# Antibody mutations against a bacterial 2Fe-2S ferredoxin-type protein

The target is a bacterial 2Fe-2S ferredoxin-type domain-containing protein.

Target sequence: MAVLHVTDRDGRNHTLEGAEGWRVMEILRDHGVGVEGICGGACDCATCHVIVAPDWAGRLHPAREDELLKLDELPAIEATSRLSCQILWEEALDGLTLTLAEVN

Starting antibody Fv, with heavy (HC) and light (LC) chains each numbered sequentially: VH: QVQLVQSGAEVKKPGASVKVSCKAFGYRRRFYFIHWVRQAPGQGLEWVGWIYTRNGDTNYAQKFQGRVTMTRDTSISTAYMELSRLRSDDTAVYYCARQLIVDYPLLIWGQGTMVTVSS VL: DIQMTQSPSSVSASVGDRVTIACRASESVIYFLNWYQQRPGKAPQLLIYAADYLRSGVPSRFSGSGSGTDFTLTINSLQPEDFATYYCQQYYDYPFTFGGGTKLEIK

This is the structural model for those sequences.
Amino acid sequence: MAVLHVTDRDGRNHTLEGAEGWRVMEILRDHGVGVEGICGGACDCATCHVIVAPDWAGRLHPAREDELLKLDELPAIEATSRLSCQILWEEALDGLTLTLAEVN
Amino acid sequence: QVQLVQSGAEVKKPGASVKVSCKAFGYRRRFYFIHWVRQAPGQGLEWVGWIYTRNGDTNYAQKFQGRVTMTRDTSISTAYMELSRLRSDDTAVYYCARQLIVDYPLLIWGQGTMVTVSS
Amino acid sequence: DIQMTQSPSSVSASVGDRVTIACRASESVIYFLNWYQQRPGKAPQLLIYAADYLRSGVPSRFSGSGSGTDFTLTINSLQPEDFATYYCQQYYDYPFTFGGGTKLEIK
């Protein structure tokens, strides 16, 4: 069973079952973990900002330029920041570990 | 829009040190990696290392360990590279380049700083 | 260190030609491979990252392909402004390393 590990904005840890082909944002939203419901995956929503554990950052598909431009607008960017709407879940990501970034 | 502006050209004698600056404009209090890459005249590109501006962590190519020091001053959005015990083969254009997150390329480059080492 | 071998070291071609440039890594870099263009006296400019992601504003006549150890930059319908030196660069592991460059001269 492939799972996603998430630390939410309150510091609580969650272990969420992934769904193949879903965006990580959709997995978070489906489980009620910290994602506001207005982002449709178009890199328009800062609430999708997550910090990927260092061990995992190099194992994700590369960020596209639209994602980078949106990240560059955010106040709390970190070295392993991504937008969860741009990460597609697959079984190879079993154990993916991330933290929800503060929303400005 | 973000720009990187580097300090002017330097002429040094062997054995001296040089400190090149790289100031980020159009960029507020965000954190990023500043990489340094050099190019000797008529030659290819050589990675020197990076500094992460949030905490000052560095990573230097082995060739430069012990001679290079990278620092930053976040209050003025400026990164520095200091190279000591200069040799004639350190003559090169030194570029800074910004990386926002790991695994993303060096999208924004400074204009380069020519460092000439001659007796 | 991951060694990057680039070929050819130079090429002469006419406007309208198709040019290919090869880059080989000494060990797999998966897809963490950039292509840069450098005009004389200027800083390198990114054309392609992640082996085949074309940077915004780069003309569609440029394309990248490959994965693992073998990569190719292709320029279709060469234009006069494409006179430059091209570098591949891996960013899979430190130290980052560059190919030796390919100087493209337009006849």
């Amino acid at each position: 069973m492939a799972v996603l590990h998430v630390t939410d904005r309150d510091g609580r840890n969650h272990t969420l079952e992934g769904a193949e082909g879903w965006r990580v944002m959709e997995i978070l939203r489906d489980h009620g973990v910290g994602v506001e419901g207005i982002c449709g995956g178009a890199c328009d929503c800062a609430t999708c900002h997550v910090i990927v554990a260092p061990d995992w950052a190099g194992r994700l598909h590369p960020a596209r330029e639209d994602e980078l431009l949106k990240l560059d607008e955010l106040p709390a960017i970190e070295a392993t920041s991504r937008l969860s709407c741009q990460i597609l879940w697959e079984e190879a990501l079993d154990g993916l570990t991330l933290t929800l970034a503060e929303v400005n | 829009q973000v720009q990187l502006v580097q300090s002017g050209a330097e002429v040094k004698k062997p054995g001296a040190s040089v400190k090149v600056s790289c100031k980020a404009f159009g960029y507020r209090r965000r954190f990023y990696f500043i990489h340094w890459v050099r190019q000797a005249p008529g030659q290819g590109l050589e990675w020197v290392g990076w500094i992460y501006t949030r905490n000052g962590d560095t990573n230097y190519a082995q060739k430069f360990q012990g001679r290079v020091t990278m620092t930053r001053d976040t209050s003025i959005s400026t990164a520095y590279m200091e190279l000591s015990r200069l040799r004639s083969d350190d003559t090169a254009v030194y570029y800074c380049a910004r990386q926002l997150i790991v695994d993303y390329p060096l999208l924004i480059w400074g204009q380069g700083t020519m460092v000439t080492v001659s007796s | 260190d991951i060694q990057m071998t680039q070929s050819p070291s130079s090429v002469s071609a006419s406007v309208g030609d198709r040019v290919t440039i090869a880059c080989r890594a000494s060990e797999s870099v998966i897809y963490f491979l950039n292509w840069y263009q450098q005009r004389p006296g200027k800083a390198p400019q990114l054309l392609i990252y992640a082996a085949d992601y074309l940077r915004s504003g780069v003309p569609s006549r440029f394309s990248g392909s490959g994965s693992g150890t073998d990569f190719t930059l292709t320029i279709n319908s060469l234009q006069p402004e494409d006179f430059a030196t091209y570098y591949c660069q891996q960013y899979y592991d430190y130290p980052f390393t560059f190919g030796g460059g390919t100087k493209l001269e337009i006849k």

Every structure and binding effect described here is computed rather than measured.

## Serine in place of HC Ile101

Problem: What does serine in place of HC Ile101, in CDR-H3, do?

Solution: Predicted binding is greatly reduced, and the starting design remains the parent. Isoleucine rests against target Leu68 and Ala79, whereas the serine candidate cannot be placed reliably on the target. A small polar side chain probably leaves this hydrophobic patch uncovered.

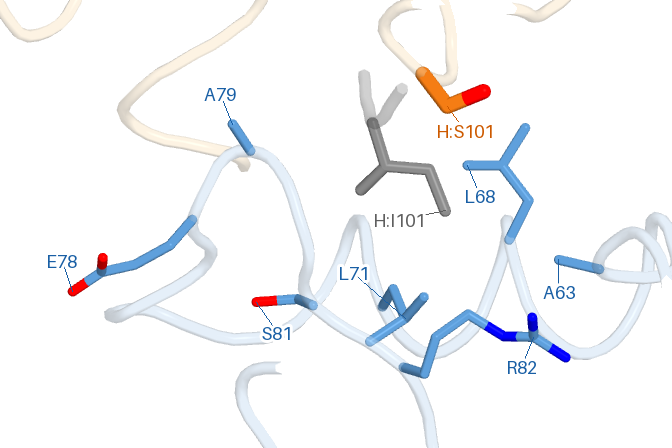
Serine (orange) in place of HC Ile101 (gray), laid onto the parent's pose, with target residues including Leu68 and Ala79 in blue. The close-ups each come from a single predicted structure, whose polar contacts are dashed; the text counts only contacts that most of the models share.

## Lysine in place of HC Val102, valine in place of LC Tyr49

Problem: How does lysine in place of HC Val102 (CDR-H3) fare alongside valine in place of LC Tyr49 (framework)?

Solution: The candidate is expected to be a far weaker binder. In the parent, HC Val102 shares a backbone hydrogen bond with target Ala79, and LC Tyr49 bonds to the backbone of target Ala63 and Glu65. The candidate has no trustworthy pose, and neither mutation can be blamed alone.

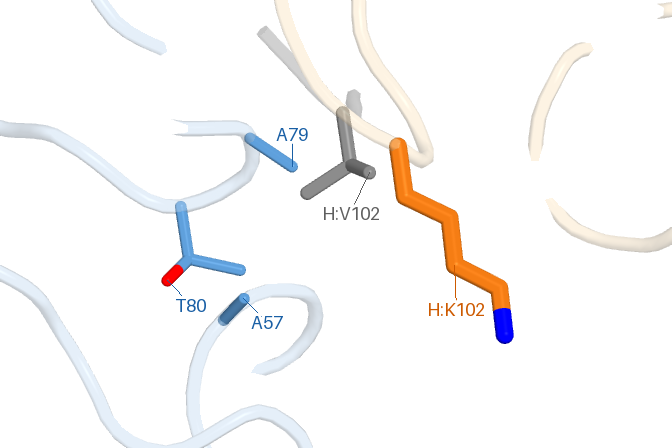
Lysine in place of HC Val102, laid onto the parent's pose beside target Ala57, Ala79 and Thr80.

## Threonine in place of HC Arg29

Problem: What follows from threonine in place of HC Arg29, in CDR-H1?

Solution: Predicted binding is improved, and this candidate becomes the parent. Arginine has no lasting contact, but threonine nestles against target Asp72 and Ile77 and hydrogen-bonds to the backbone of target Leu74. HC Arg54 also gains contacts with target Ile77 and Glu78. A short side chain bearing a hydroxyl seems to suit this loop's exposed backbone.

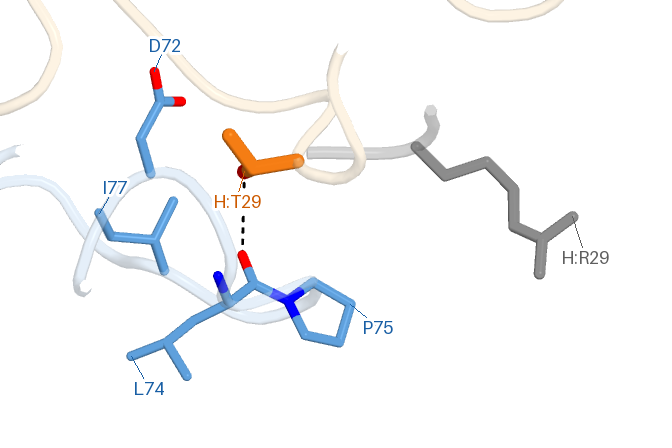
Threonine in place of HC Arg29 beside target Asp72, Leu74 and Ile77, with the earlier binder laid onto the new pose.

## Lysine in place of HC Arg28

Problem: Next door in CDR-H1, how does lysine in place of HC Arg28 compare?

Solution: Predicted binding is essentially unchanged, so the parent stays. Both side chains lie against target Glu73, and both are long and positive, which may make them interchangeable here.

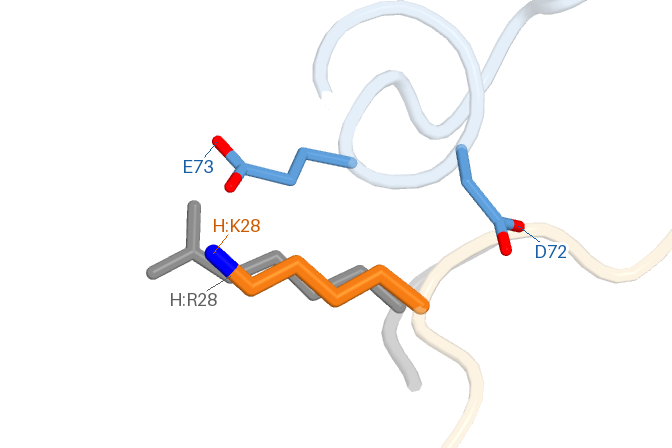
Lysine in place of HC Arg28, with target Asp72 and Glu73.

## Isoleucine in place of HC Thr29, threonine in place of HC Tyr104

Problem: What happens with isoleucine in place of HC Thr29 and, in CDR-H3, threonine in place of HC Tyr104?

Solution: The pair comes out ahead in the prediction and is carried forward. Isoleucine gives up threonine's contacts and only grazes target Pro75. HC Thr104 still meets target Leu68, but lacks tyrosine's contacts with target Pro62, Ala63 and Arg82.

Elsewhere, HC Ile101 trades target Ile77 for Ser81, LC Tyr49 settles against target Arg64 and Glu65, and HC Arg54 loses its salt bridge to target Glu78. With so much lost, the contacts do not explain the gain.

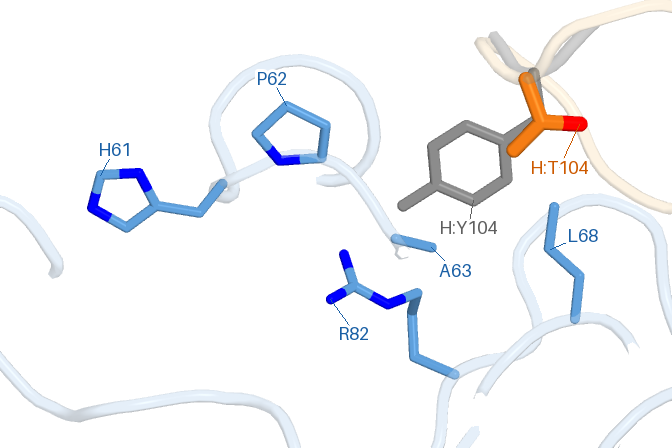
Threonine in place of HC Tyr104, with target Pro62, Ala63, Leu68 and Arg82.

## Threonine in place of HC Ile29, methionine in place of HC Leu107

Problem: Where does a candidate land with threonine in place of HC Ile29 and methionine in place of HC Leu107 (CDR-H3)?

Solution: It scores above the parent and replaces it. Threonine lies against target Asp72 and Ile77 again, with hydrogen bonds to the target backbone at Asp72, Leu74 and Pro75. Its neighbours HC Arg28, Arg30 and Phe31 engage target Asp72, Pro75 and Ala76 respectively. The longer, flexible methionine keeps leucine's contact with target Leu68 and also reaches Glu65. A better-seated CDR-H1 plausibly helps, though the credit cannot be divided.

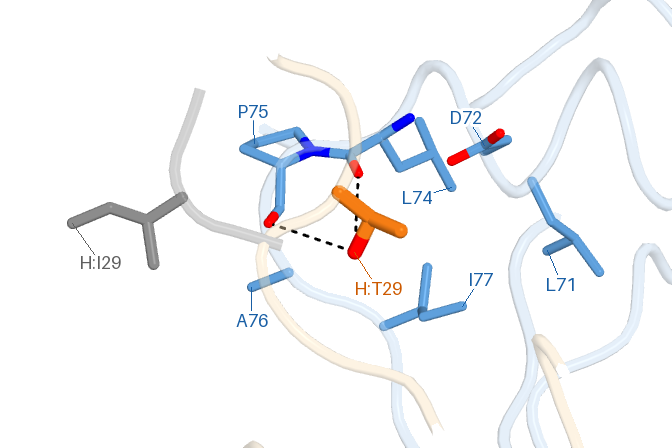
Threonine in place of HC Ile29 beside target Asp72, Leu74, Pro75 and Ile77, with the earlier binder laid onto the new pose.

## Threonine in place of HC Asp103, phenylalanine in place of LC Tyr49

Problem: What about threonine in place of HC Asp103 (CDR-H3) with phenylalanine in place of LC Tyr49?

Solution: The candidate scores about level with the parent, which is kept. Aspartate's hydrogen bond to the backbone of target Gly58 gives way to a glancing contact. Phenylalanine, lacking a hydroxyl, leans on target Glu65 instead of bonding to its backbone, and leaves target Arg64. CDR-H1 also loses its bonds to target Pro75, so these hydrogen bonds appear dispensable.

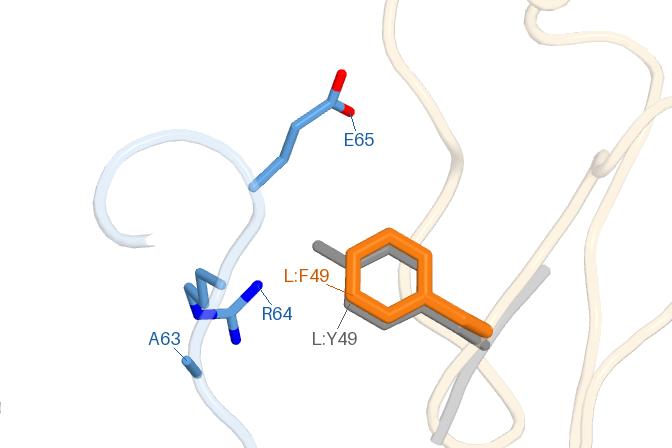
Phenylalanine in place of LC Tyr49, with target Ala63, Arg64 and Glu65.

## Lysine in place of HC Arg28, in the current parent

Problem: With HC Thr104 and Met107 present, what does lysine in place of HC Arg28 do?

Solution: Predicted binding is again about unchanged, and arginine stays. Arginine now touches target Asp72, while lysine touches Glu73, and HC Thr29 loses its bond to target Pro75. Either acidic neighbour seems an adequate partner.

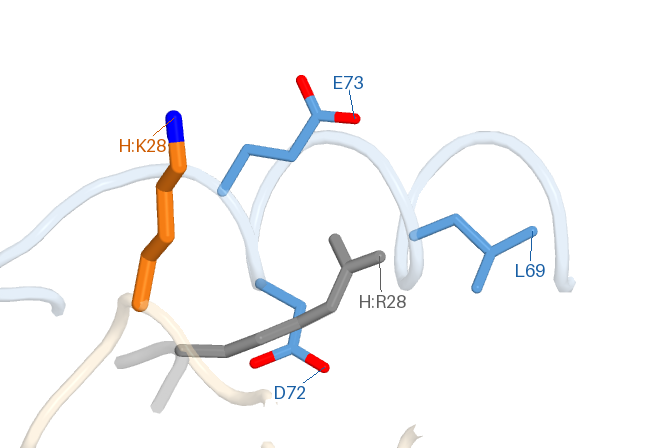
Lysine in place of HC Arg28, with target Leu69, Asp72 and Glu73.

## Asparagine in place of HC Arg54, proline in place of LC Tyr53

Problem: How do asparagine in place of HC Arg54 (CDR-H2) and proline in place of LC Tyr53 (CDR-L2) perform together?

Solution: They come out roughly even in the prediction and are not adopted. Asparagine forfeits arginine's contact with target Glu78 and its bond to the backbone of target Ile77. Proline sits against target Arg64, as tyrosine does. Perhaps HC Arg54 contributes little, although the mutations could offset each other.

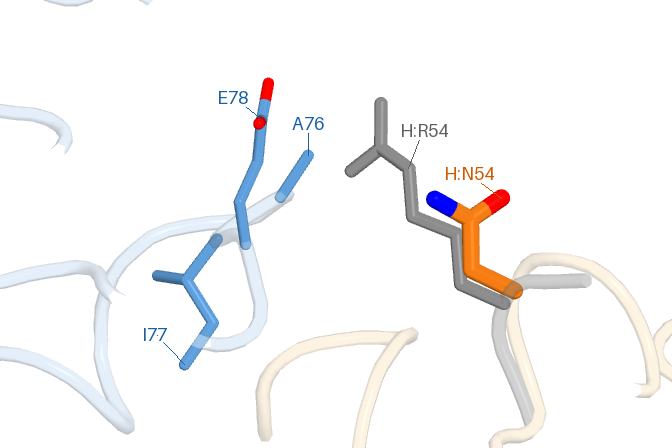
Asparagine in place of HC Arg54, with target Ala76, Ile77 and Glu78.

## Threonine in place of HC Tyr52, alanine in place of HC Val102

Problem: What results from threonine in place of HC Tyr52 (CDR-H2) plus alanine in place of HC Val102?

Solution: Predicted binding is reduced, so the parent stands. Tyrosine covers target Ala79 and bonds to its backbone, while threonine does neither. Alanine preserves valine's backbone bond but not its packing against target Ala79 and Thr80, and HC Arg54 slips off target Glu78. The smaller side chains probably leave this loop less well enclosed.

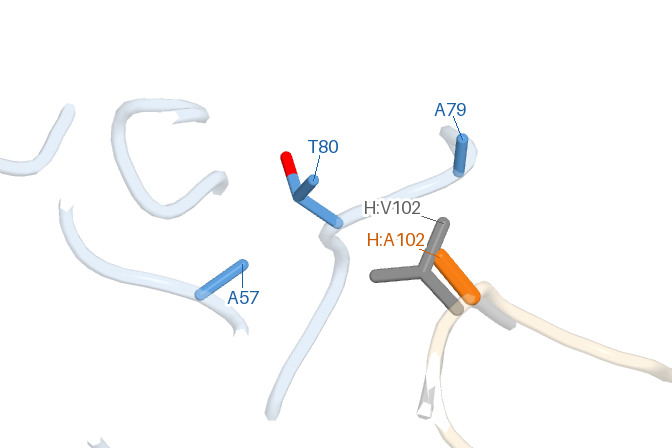
Alanine in place of HC Val102, with target Ala57, Ala79 and Thr80.

## Histidine in place of HC Leu100

Problem: In CDR-H3, what is the effect of histidine in place of HC Leu100?

Solution: This candidate scores far below the parent. Leucine fits among target Leu68, Leu71, Asp72 and Ile77, of which histidine keeps only Leu68. CDR-H1 also loses contacts with target Asp72, Leu74 and Pro75. A flat, polar ring likely fits this largely hydrophobic site poorly and unsettles the adjacent loop.

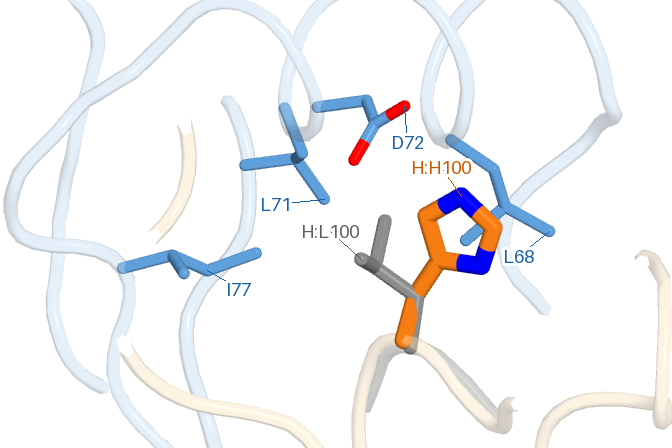
Histidine in place of HC Leu100, with target Leu68, Leu71, Asp72 and Ile77.

## Serine in place of HC Thr29, asparagine in place of HC Tyr52

Problem: How does the prediction respond to serine in place of HC Thr29 and asparagine in place of HC Tyr52?

Solution: The candidate is expected to be a weaker binder and is dropped. Serine retains the backbone bond with target Asp72 and the contact with Ile77, but not the bonds to target Leu74 and Pro75. Asparagine loses tyrosine's hold on target Ala79. HC Phe31 shifts from target Ala76 to the stretch from Ile77 to Ala79, apparently without compensating. Either mutation could be responsible.

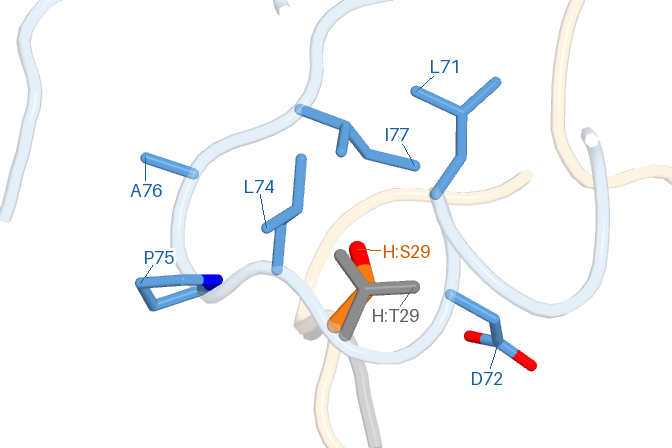
Serine in place of HC Thr29, with target Asp72, Leu74, Pro75 and Ile77.

## Valine in place of HC Thr29

Problem: What does valine in place of HC Thr29 do on its own?

Solution: It comes out behind in the prediction, and threonine stays. Valine maintains none of threonine's contacts, and HC Arg30, Phe31 and Arg54 lose contacts along target Pro75 to Ile77. Valine has nearly threonine's shape, with a methyl for the hydroxyl, so that hydroxyl probably anchors the loop. Isoleucine likewise makes little contact here, suggesting that its candidate's gain owes more to HC Thr104.

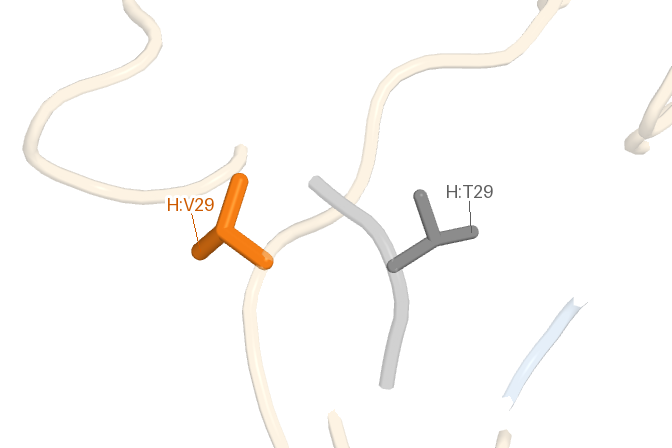
Valine in place of HC Thr29, with the parent laid onto the new pose.

## Methionine in place of HC Arg54, glutamate in place of LC Tyr49

Problem: Where do methionine in place of HC Arg54 and glutamate in place of LC Tyr49 leave the design?

Solution: It scores below the parent, which is retained. Methionine loses the bond to target Ile77 and merely brushes Glu78. Glutamate loses tyrosine's contacts and scarcely meets target Glu65, while HC Met107, LC Ala50 and LC Tyr53 let go of target Glu65, Pro62 and Arg64 respectively. Repulsion between the two glutamates is a plausible cause, though it is not tested separately.

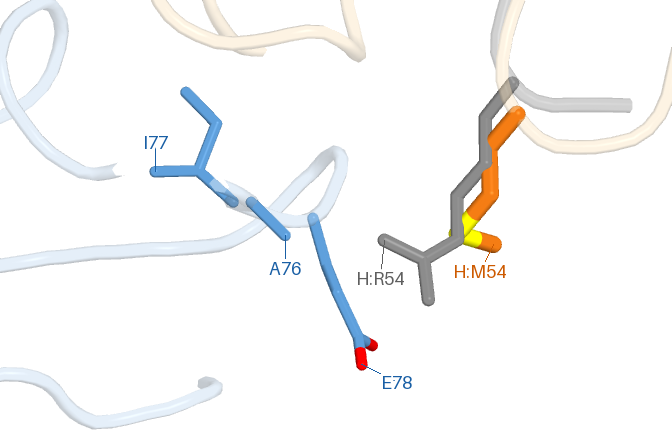
Methionine in place of HC Arg54, with target Ala76, Ile77 and Glu78.

## Leucine in place of HC Asp103, asparagine in place of LC Tyr49

Problem: What comes of leucine in place of HC Asp103 with asparagine in place of LC Tyr49?

Solution: Predicted binding is about unchanged, and the parent stays. Leucine rests on target Gly58 instead of hydrogen-bonding to it, and asparagine gives up tyrosine's contacts with target Arg64 and Glu65. Neither original side chain seems essential.

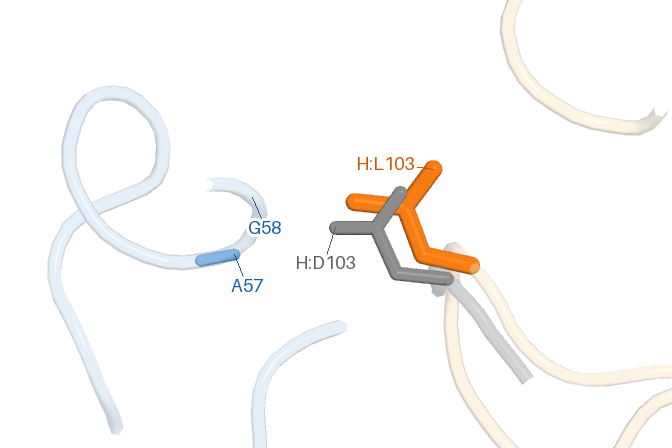
Leucine in place of HC Asp103, with target Ala57 and Gly58.

## What the target wants from a binder

The best design overall has threonine in place of HC Arg29, threonine in place of HC Tyr104 and methionine in place of HC Leu107. It is expected to be a far stronger binder than the start, and its interface is modelled with confidence.

Its sequence: VH: QVQLVQSGAEVKKPGASVKVSCKAFGYRTRFYFIHWVRQAPGQGLEWVGWIYTRNGDTNYAQKFQGRVTMTRDTSISTAYMELSRLRSDDTAVYYCARQLIVDTPLMIWGQGTMVTVSS VL: DIQMTQSPSSVSASVGDRVTIACRASESVIYFLNWYQQRPGKAPQLLIYAADYLRSGVPSRFSGSGSGTDFTLTINSLQPEDFATYYCQQYYDYPFTFGGGTKLEIK

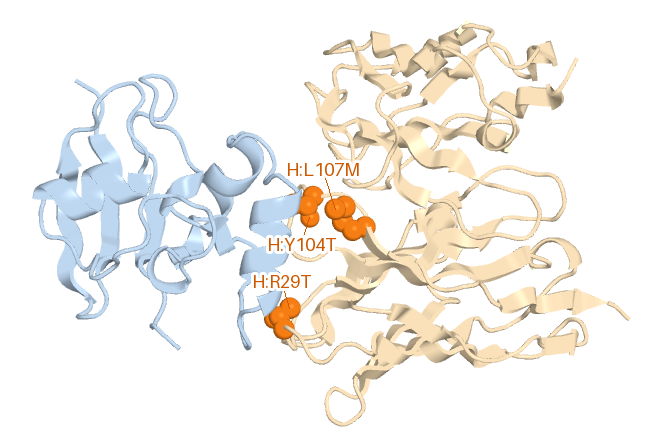
The whole final complex, with the target pale blue, the binder pale orange and side chains that differ from the start as orange spheres.

The predictions favor a hydrophobic core in CDR-H3, with HC Leu100 and Ile101 covering target Leu68, Leu71, Ile77 and Ala79. HC Thr104 and Met107 also meet target Leu68, though neither is tested alone, and HC Arg98 forms a salt bridge with target Asp72. In CDR-H1 they favor threonine at HC position 29, compact and able to bond to the target's loop backbone. Around target Ala79 they prefer the bulk of HC Tyr52 and Val102, judging from paired mutations.

There appears to be latitude at HC positions 28, 54 and 103 and LC positions 49 and 53. The predictions argue most strongly against polar residues at HC positions 100 and 101, and plainly against losing the hydroxyl at HC position 29. With less certainty about the cause, they also disfavor a negative charge beside target Glu65, and HC Lys102 combined with LC Val49.